Q: The target is a Lar family restriction alleviation protein, with this sequence: MTVCRLCQAEPMLMTKPETDGVISFYVYYVECSGCGVGTKRFSEQSLTADEAIQNAQDQWELMNKVDS

The starting antibody Fv, with its heavy chain (HC) and light chain (LC) each numbered sequentially, is: VH: EVQLVQSGGDLVQPGGSLRLSCAVSGFTISSYAMTWVRQAPGRGLEWVSLINKKGLIYYADSVKGRFTISRDNSKNTLYLQMNSLRVEDTAVYYCARSLSDDSPFDAFAYWGQGTLVTVSS VL: DIQMTQSPSALSASVGDRVTITCQASQDIFEHLNWYQQKPGKAPKLLIYDADELHTGVPSRFSGGGSGTDFTFTISSLQPEDIATYYCHQYFNTPQTFGQGTKVELK

Folding the sequences together gives this model.
Amino acid sequence: MTVCRLCQAEPMLMTKPETDGVISFYVYYVECSGCGVGTKRFSEQSLTADEAIQNAQDQWELMNKVDS
Amino acid sequence: EVQLVQSGGDLVQPGGSLRLSCAVSGFTISSYAMTWVRQAPGRGLEWVSLINKKGLIYYADSVKGRFTISRDNSKNTLYLQMNSLRVEDTAVYYCARSLSDDSPFDAFAYWGQGTLVTVSS
Amino acid sequence: DIQMTQSPSALSASVGDRVTITCQASQDIFEHLNWYQQKPGKAPKLLIYDADELHTGVPSRFSGGGSGTDFTFTISSLQPEDIATYYCHQYFNTPQTFGQGTKVELK
């Protein structure tokens, strides 16, 4: 994954358990290890785990793409 | 109940210094991003400075080198030290807390009541 | 720096009217946009976060939309207590920036 656009630190894939009060599920997002900026949280309520992970990584790349 | 209570506003001369305080309650200050936002009389909002929960600090270009954001976790208080004040720093200064404790940047969900800083000869 | 441009700068409307305010970012900010309401002499109040999420306790007549560079804020049926100045705010990059504000007045 591309390094953070703000602080150049390495990104980390994060997995967090969540609940809507009825069922439990995981959310996935990518977060900078330095400053903590990150992607949207992608939920297993609407996506498979693989889709949620891929969406998080894709958004991270778009957010951190360096244009000169 | 989340509260942000501000103090330290005053009338000062150009080149002077002033320290603003924002005492918080209902949450642990180090768990959230804290921000200073100012508003000149009759003008819009201007972001001034932010300290995130990891302790990283950011400034607007207009205040870099003159203003210092800090927090005292034992007193649950945010500060803005303002040096080399200019007439254009005249504004109401607000402190604000982030929406969530699991993001270093998001919306400003809670605001202090504002404190007026006037820089005039 | 990311410039945020609101339109219009001011508007007048009657109670019950639909009010729409736009905010344009000078670059892609994805969904990293918030909307605040400010009444004279008071601190801003968060209404909408992350482009379209309604903050707790905010009436459902308020809504937001858009992504990327073009965002909208809507009051479906203007009420007298909605007279205020409204600001958009991007938090995608530092320095964070606000739109210049839109003053909403009663006709």

A: All structures and outcomes here are predictions from a structural model, plausible but untested by experiment.

Q: Briefly: LC F92Y and binding?

A: The prediction is that it impairs it. LC Phe92, in CDR-L3, rests against the target's Arg5 and Met63, and its backbone hydrogen-bonds to Arg5. With tyrosine the antibody cannot be placed reliably, so there are no new contacts to compare. The added hydroxyl may be awkward to accommodate in this version of the interface. The starting design remains the baseline.

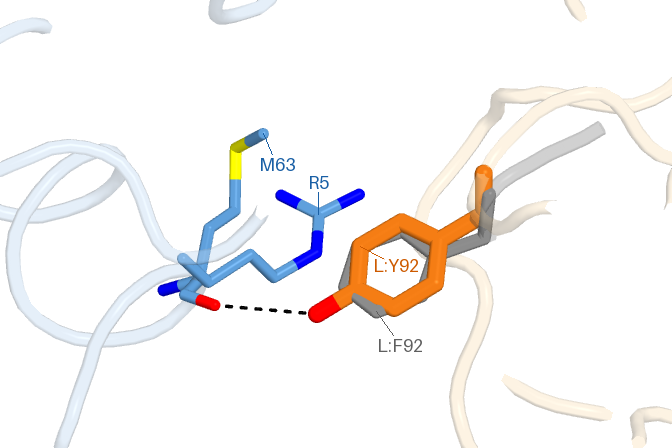
LC F92Y beside the target's Arg5 and Met63, with the old side chain gray, the new one orange and target residues blue. Here and below, any dashes link polar atoms that lie close in one sampled model; some don't hold up in repeat predictions, and the text doesn't count them.

Q: Can you help me understand how LC T94I affects recognition of the target?

A: Predicted recognition improves. LC Thr94, in CDR-L3, has no lasting contact with the target, whereas isoleucine just grazes the target's Leu6. Trading a hydroxyl for more hydrocarbon suits a leucine neighbour, though so faint a contact may not be the whole explanation. T94I joins the baseline.

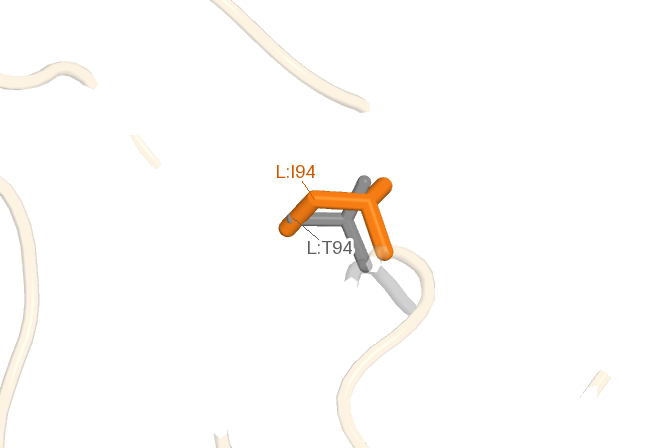
LC T94I, with no target residue near enough to be drawn.

Q: True or false: the HC S103V variant would outperform the baseline in binding the target.

A: False, it is expected to underperform. HC Ser103, in CDR-H3, makes no consistent target contact, yet valine leaves the complex without a dependable arrangement. Lost contacts cannot explain this. One possibility is that a branched, nonpolar side chain fits poorly beside HC Asp102, which in the starting design forms salt bridges with the target's Lys16 and Arg41. Serine stays.

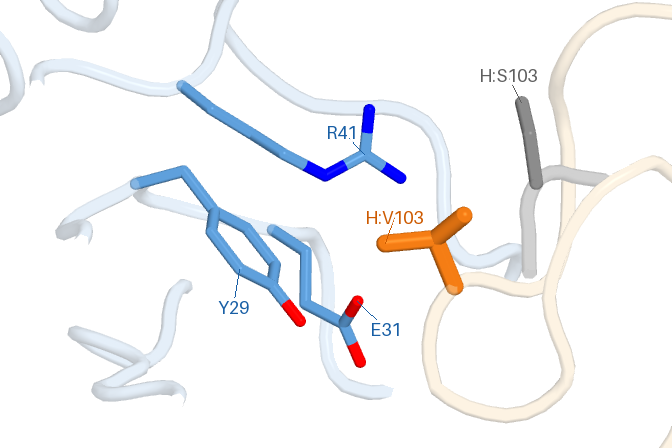
HC S103V with the target's Tyr29, Glu31 and Arg41.

Q: Comment on whether HC N52D together with LC N93S favours or disfavours binding.

A: The pair disfavours predicted binding. In the baseline, HC Asn52 in CDR-H2 lightly touches the target's Cys35, and LC Asn93 in CDR-L3 hydrogen-bonds to the target's Arg5. The variant's placement is uncertain. Aspartate brings a charge and gives up the amide's hydrogen-bond donor, while serine has a shorter reach. Either could matter, and neither is kept.

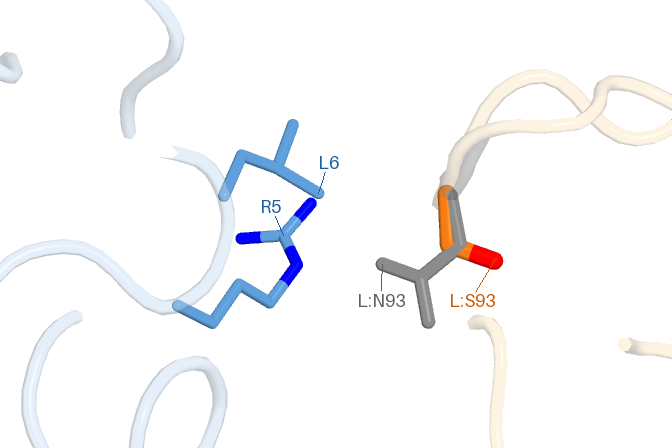
LC N93S near the target's Arg5 and Leu6, with the variant laid onto the earlier design's pose.

Q: Briefly: LC F92L plus LC N93W, and binding?

A: They impair it, according to the model. These neighbours both engage the target's Arg5, and LC Phe92 also lies against Met63. Leucine removes a flat aromatic face, tryptophan puts a large ring where a small amide was, and no trustworthy binding arrangement emerges. This step cannot divide the blame, and both are dropped.

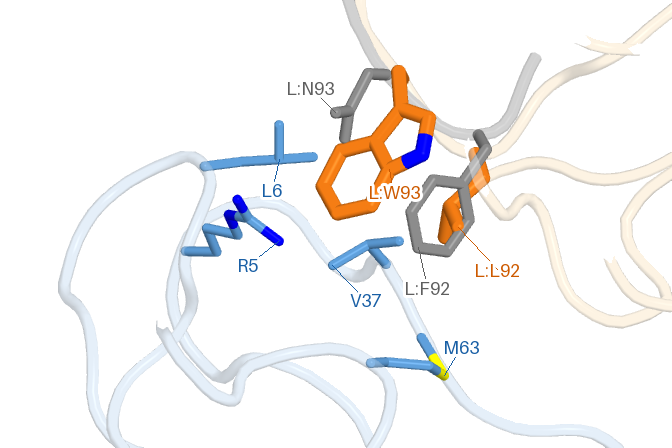
LC F92L and LC N93W with the target's Arg5, Leu6, Val37 and Met63.

Q: How does LC F92Y affect recognition on the present baseline, which carries LC Ile94?

A: Recognition is again predicted to suffer. Phenylalanine has its backbone hydrogen bond to the target's Arg5 and its contacts with Arg5 and Met63, while the tyrosine variant has no settled position. Isoleucine two residues along evidently does not make the hydroxyl acceptable. The baseline is unchanged.

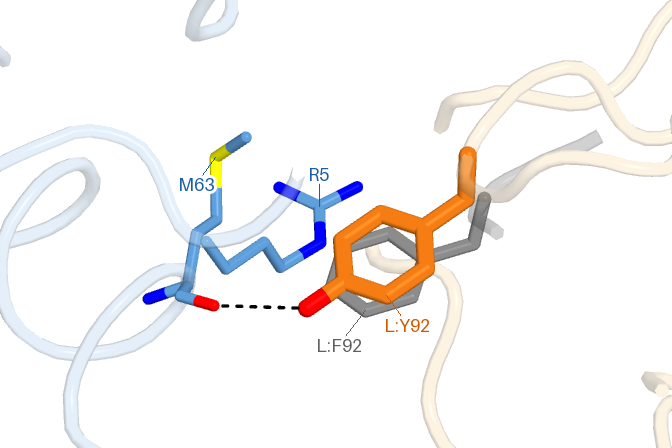
LC F92Y with the target's Arg5 and Met63.

Q: True or false: the LC N93E variant would bind the target better than the baseline.

A: False, it is computed to do worse. LC Asn93 hydrogen-bonds to the target's Arg5, and a glutamate might seem a natural partner for arginine, but the model cannot dock this variant with confidence. The longer side chain may fit poorly, since opposite charges help only when the geometry allows. Asparagine is retained.

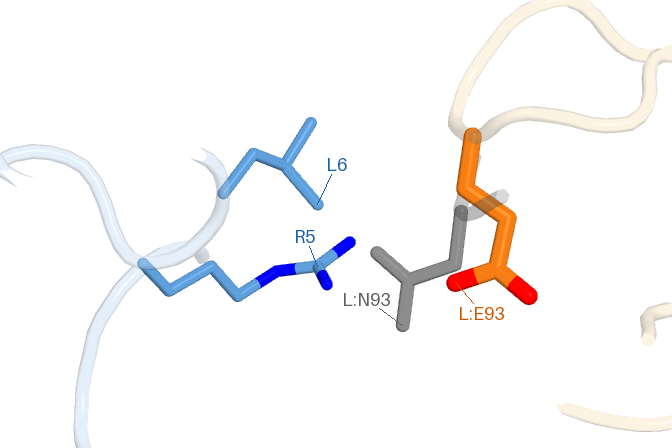
LC N93E near the target's Arg5 and Leu6.

Q: Does LC H32F favour or disfavour binding?

A: It does neither, as modelled. LC His32, in CDR-L1, leans on the target's helical Met63, and phenylalanine does the same. Either ring offers the methionine a flat surface, which probably explains the near tie. The baseline keeps histidine.

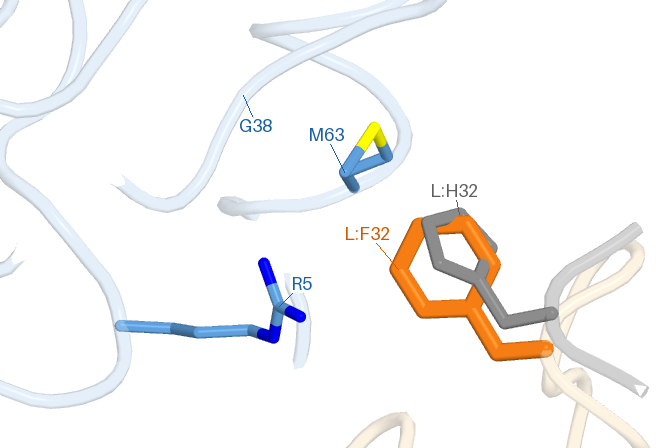
LC H32F with the target's Arg5, Gly38 and Met63.

Q: Briefly: LC F92L by itself, and binding?

A: It is expected to impair it. LC Phe92 contacts the target's Arg5 and Met63, whereas the leucine variant finds no reliable fit. Leucine is also hydrophobic, so the ring's breadth and flatness probably matter. F92L is thus unfavourable even without tryptophan next door, and it is discarded.

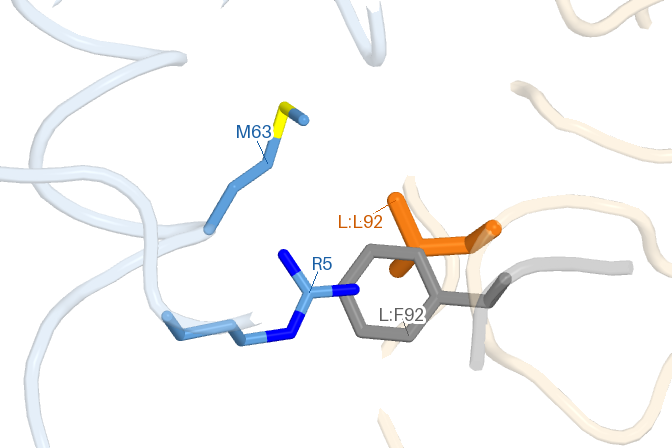
LC F92L with the target's Arg5 and Met63.

Q: I wonder what HC P104N combined with LC H32F does to recognition.

A: Recognition improves in the prediction. HC Pro104, in CDR-H3, lies along the target's loop residues Cys35, Gly36 and Val37, while asparagine touches only Gly36. LC Phe32 keeps histidine's contact with Met63 and adds the target's Thr39. Elsewhere, HC Lys54 in CDR-H2 gains contact with the target's Gly34, Cys35 and Gly36.

Removing proline's backbone constraint may let the antibody settle differently against that loop. Since H32F alone was neutral, P104N probably contributes, but it is not tested alone and the two may cooperate. Both enter the baseline.

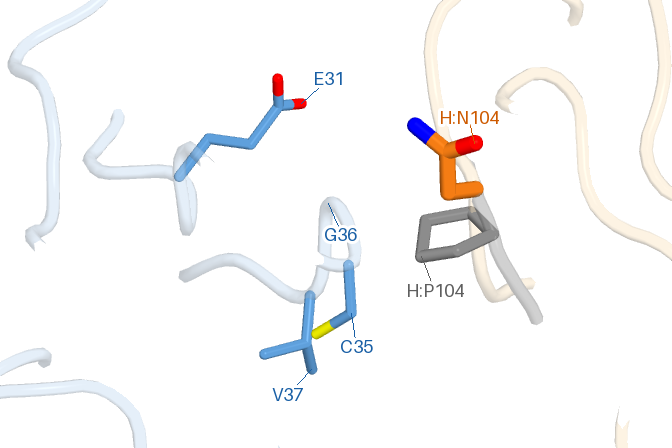
HC P104N with the target's Glu31, Cys35, Gly36 and Val37.

Q: True or false: a variant with HC K53L and LC N93D would outperform the baseline.

A: True, it is predicted to outperform it. HC position 53, in CDR-H2, has no persistent target contact as lysine or leucine. At LC position 93, the hydrogen bond to the target's Arg5 disappears, and aspartate only brushes Leu6. These contacts do not explain the gain.

Both substitutions make the antibody less positive, which might suit the target's nearby basic residues. However, glutamate at LC 93 fared worse, so charge alone is an inadequate account, and aspartate's shorter length or the accompanying K53L may matter. Both are carried forward, with the credit undivided.

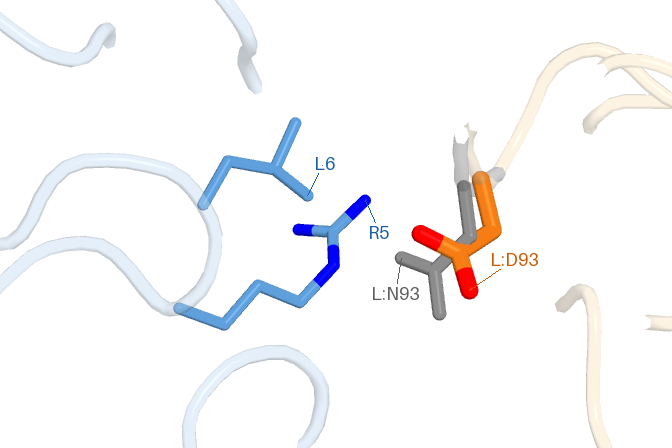
LC N93D near the target's Arg5 and Leu6.

Q: Comment on whether LC F92Y favours or disfavours binding on this baseline.

A: It does neither, with predicted binding about level. Tyrosine preserves phenylalanine's backbone hydrogen bond to the target's Arg5 and its contacts with Arg5 and Met63, and adds a hydrogen bond to the Met63 backbone. That bond may only repay the cost of taking the hydroxyl out of water. The intervening substitutions seem to have made tyrosine tolerable, showing how much an outcome depends on context. Phenylalanine stays.

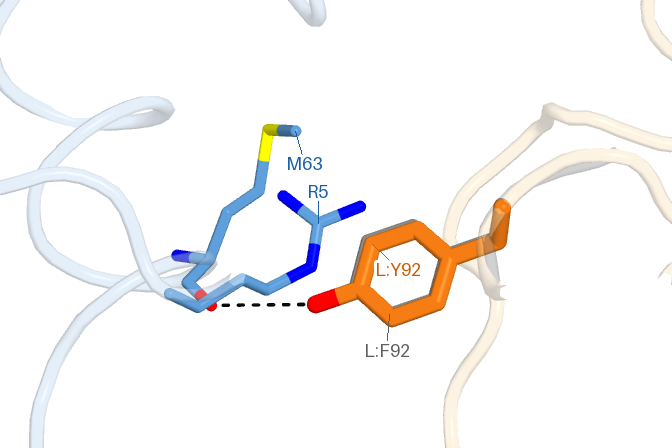
LC F92Y alongside the target's Arg5 and Met63.

Q: Briefly: HC L56V and binding?

A: The model says it improves it. HC Leu56, in CDR-H2, sits against the target's Cys35, and valine keeps that contact, while HC Lys54 loses touch with the target's Gly34. No new contact accounts for the gain. A shorter, less flexible hydrophobic side chain may simply fit the cysteine more comfortably. L56V becomes part of the baseline.

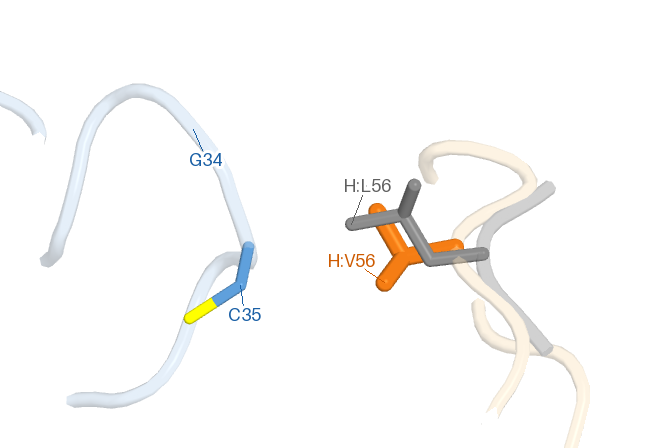
HC L56V with the target's Gly34 and Cys35.

Q: Could you explain the effect of LC F30M on recognition of the target?

A: Predicted recognition suffers greatly. LC Phe30, in CDR-L1, lies against Gln59, Leu62 and Met63 on the target's helix, and methionine reaches the same residues. Elsewhere, HC Ser103 loses a hydrogen bond it now makes to the target's Arg41, and LC Phe32 loses its contact with Thr39. HC Asn104 gains a hydrogen bond to the target's Gly36 backbone, evidently too little to compensate.

A rigid ring probably braces the antibody against the helix in a way that flexible methionine cannot. Phenylalanine is kept.

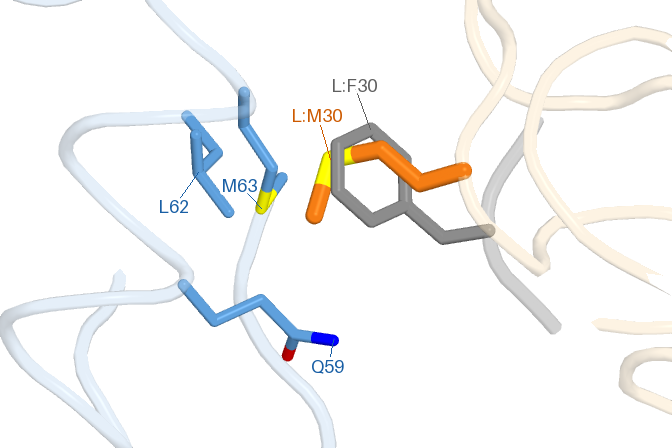
LC F30M with the target's Gln59, Leu62 and Met63.

Q: True or false: HC F105V with LC F92L would beat the baseline in binding.

A: False, it is expected to fall far short. HC Phe105, in CDR-H3, covers the target's Gly36 and Val37, and LC Phe92 engages Arg5 and Met63. With both rings replaced by smaller aliphatic groups, no convincing complex is predicted, probably because too much contact surface is gone. F92L was already unfavourable alone, so the share due to F105V is unknown. Neither is adopted.

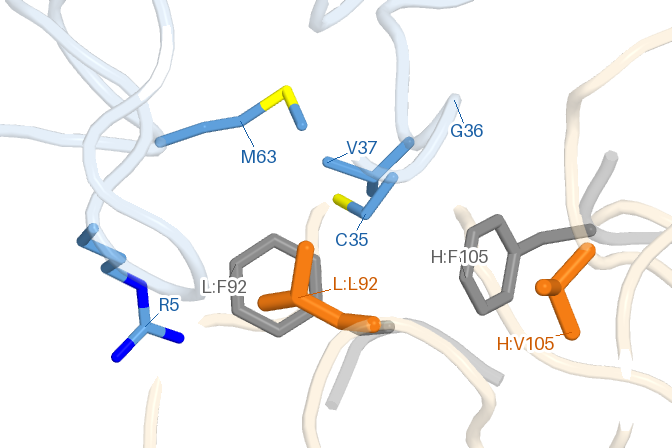
LC F92L and HC F105V with the target's Arg5, Cys35, Gly36, Val37 and Met63.

Q: Which design is best overall?

A: The one carrying HC K53L, L56V and P104N with LC H32F, N93D and T94I. Its predicted binding is far better than the starting design's, and its modelled interface is moderately confident. Its sequence is: VH: EVQLVQSGGDLVQPGGSLRLSCAVSGFTISSYAMTWVRQAPGRGLEWVSLINLKGVIYYADSVKGRFTISRDNSKNTLYLQMNSLRVEDTAVYYCARSLSDDSNFDAFAYWGQGTLVTVSS VL: DIQMTQSPSALSASVGDRVTITCQASQDIFEFLNWYQQKPGKAPKLLIYDADELHTGVPSRFSGGGSGTDFTFTISSLQPEDIATYYCHQYFDIPQTFGQGTKVELK

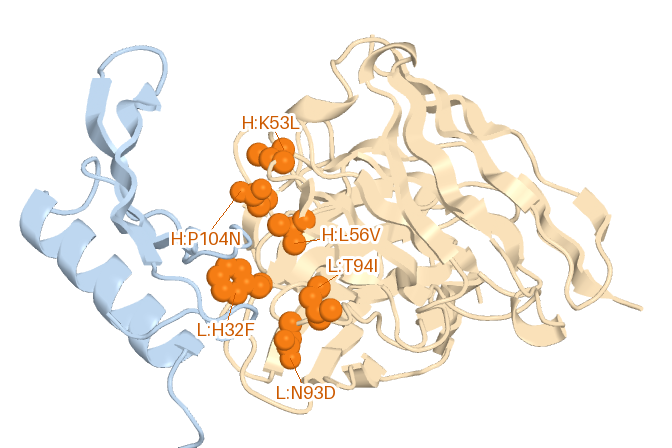
The whole final complex, with the target pale blue, the binder pale orange and side chains that differ from the start as orange spheres.

Q: What does this target want from a binder?

A: The predictions favour aromatic rings around the target's Met63. LC Phe30 covers the helix at Gln59, Leu62 and Met63, LC Phe92 spans Met63 and Arg5, and LC Phe32 reaches Met63 and Thr39. Beside them, LC Glu31 hydrogen-bonds to Gln59 and contacts Lys40.

Along the target's Cys35 to Val37 loop, the favoured design has compact, hydrophobic HC Val56 against Cys35 and HC Asn52 hydrogen-bonding to that residue's backbone, with HC Lys54, Asn104 and Phe105 covering the loop. The target's Lys16 and Arg41 are met by acidic HC Asp102, despite the like charge of Glu18 nearby, and small, polar HC Ser103 also bonds to Arg41. At the edge near the target's Leu6, isoleucine is favoured at LC 94, while aspartate at LC 93 has support only in combination with HC K53L.

The predictions argue against methionine at LC 30, leucine at LC 92, valine at HC 103 and glutamate at LC 93, and tyrosine at LC 92 at best ties. Above all, they favour keeping the rings at LC 30 and LC 92 while adjusting the residues around them.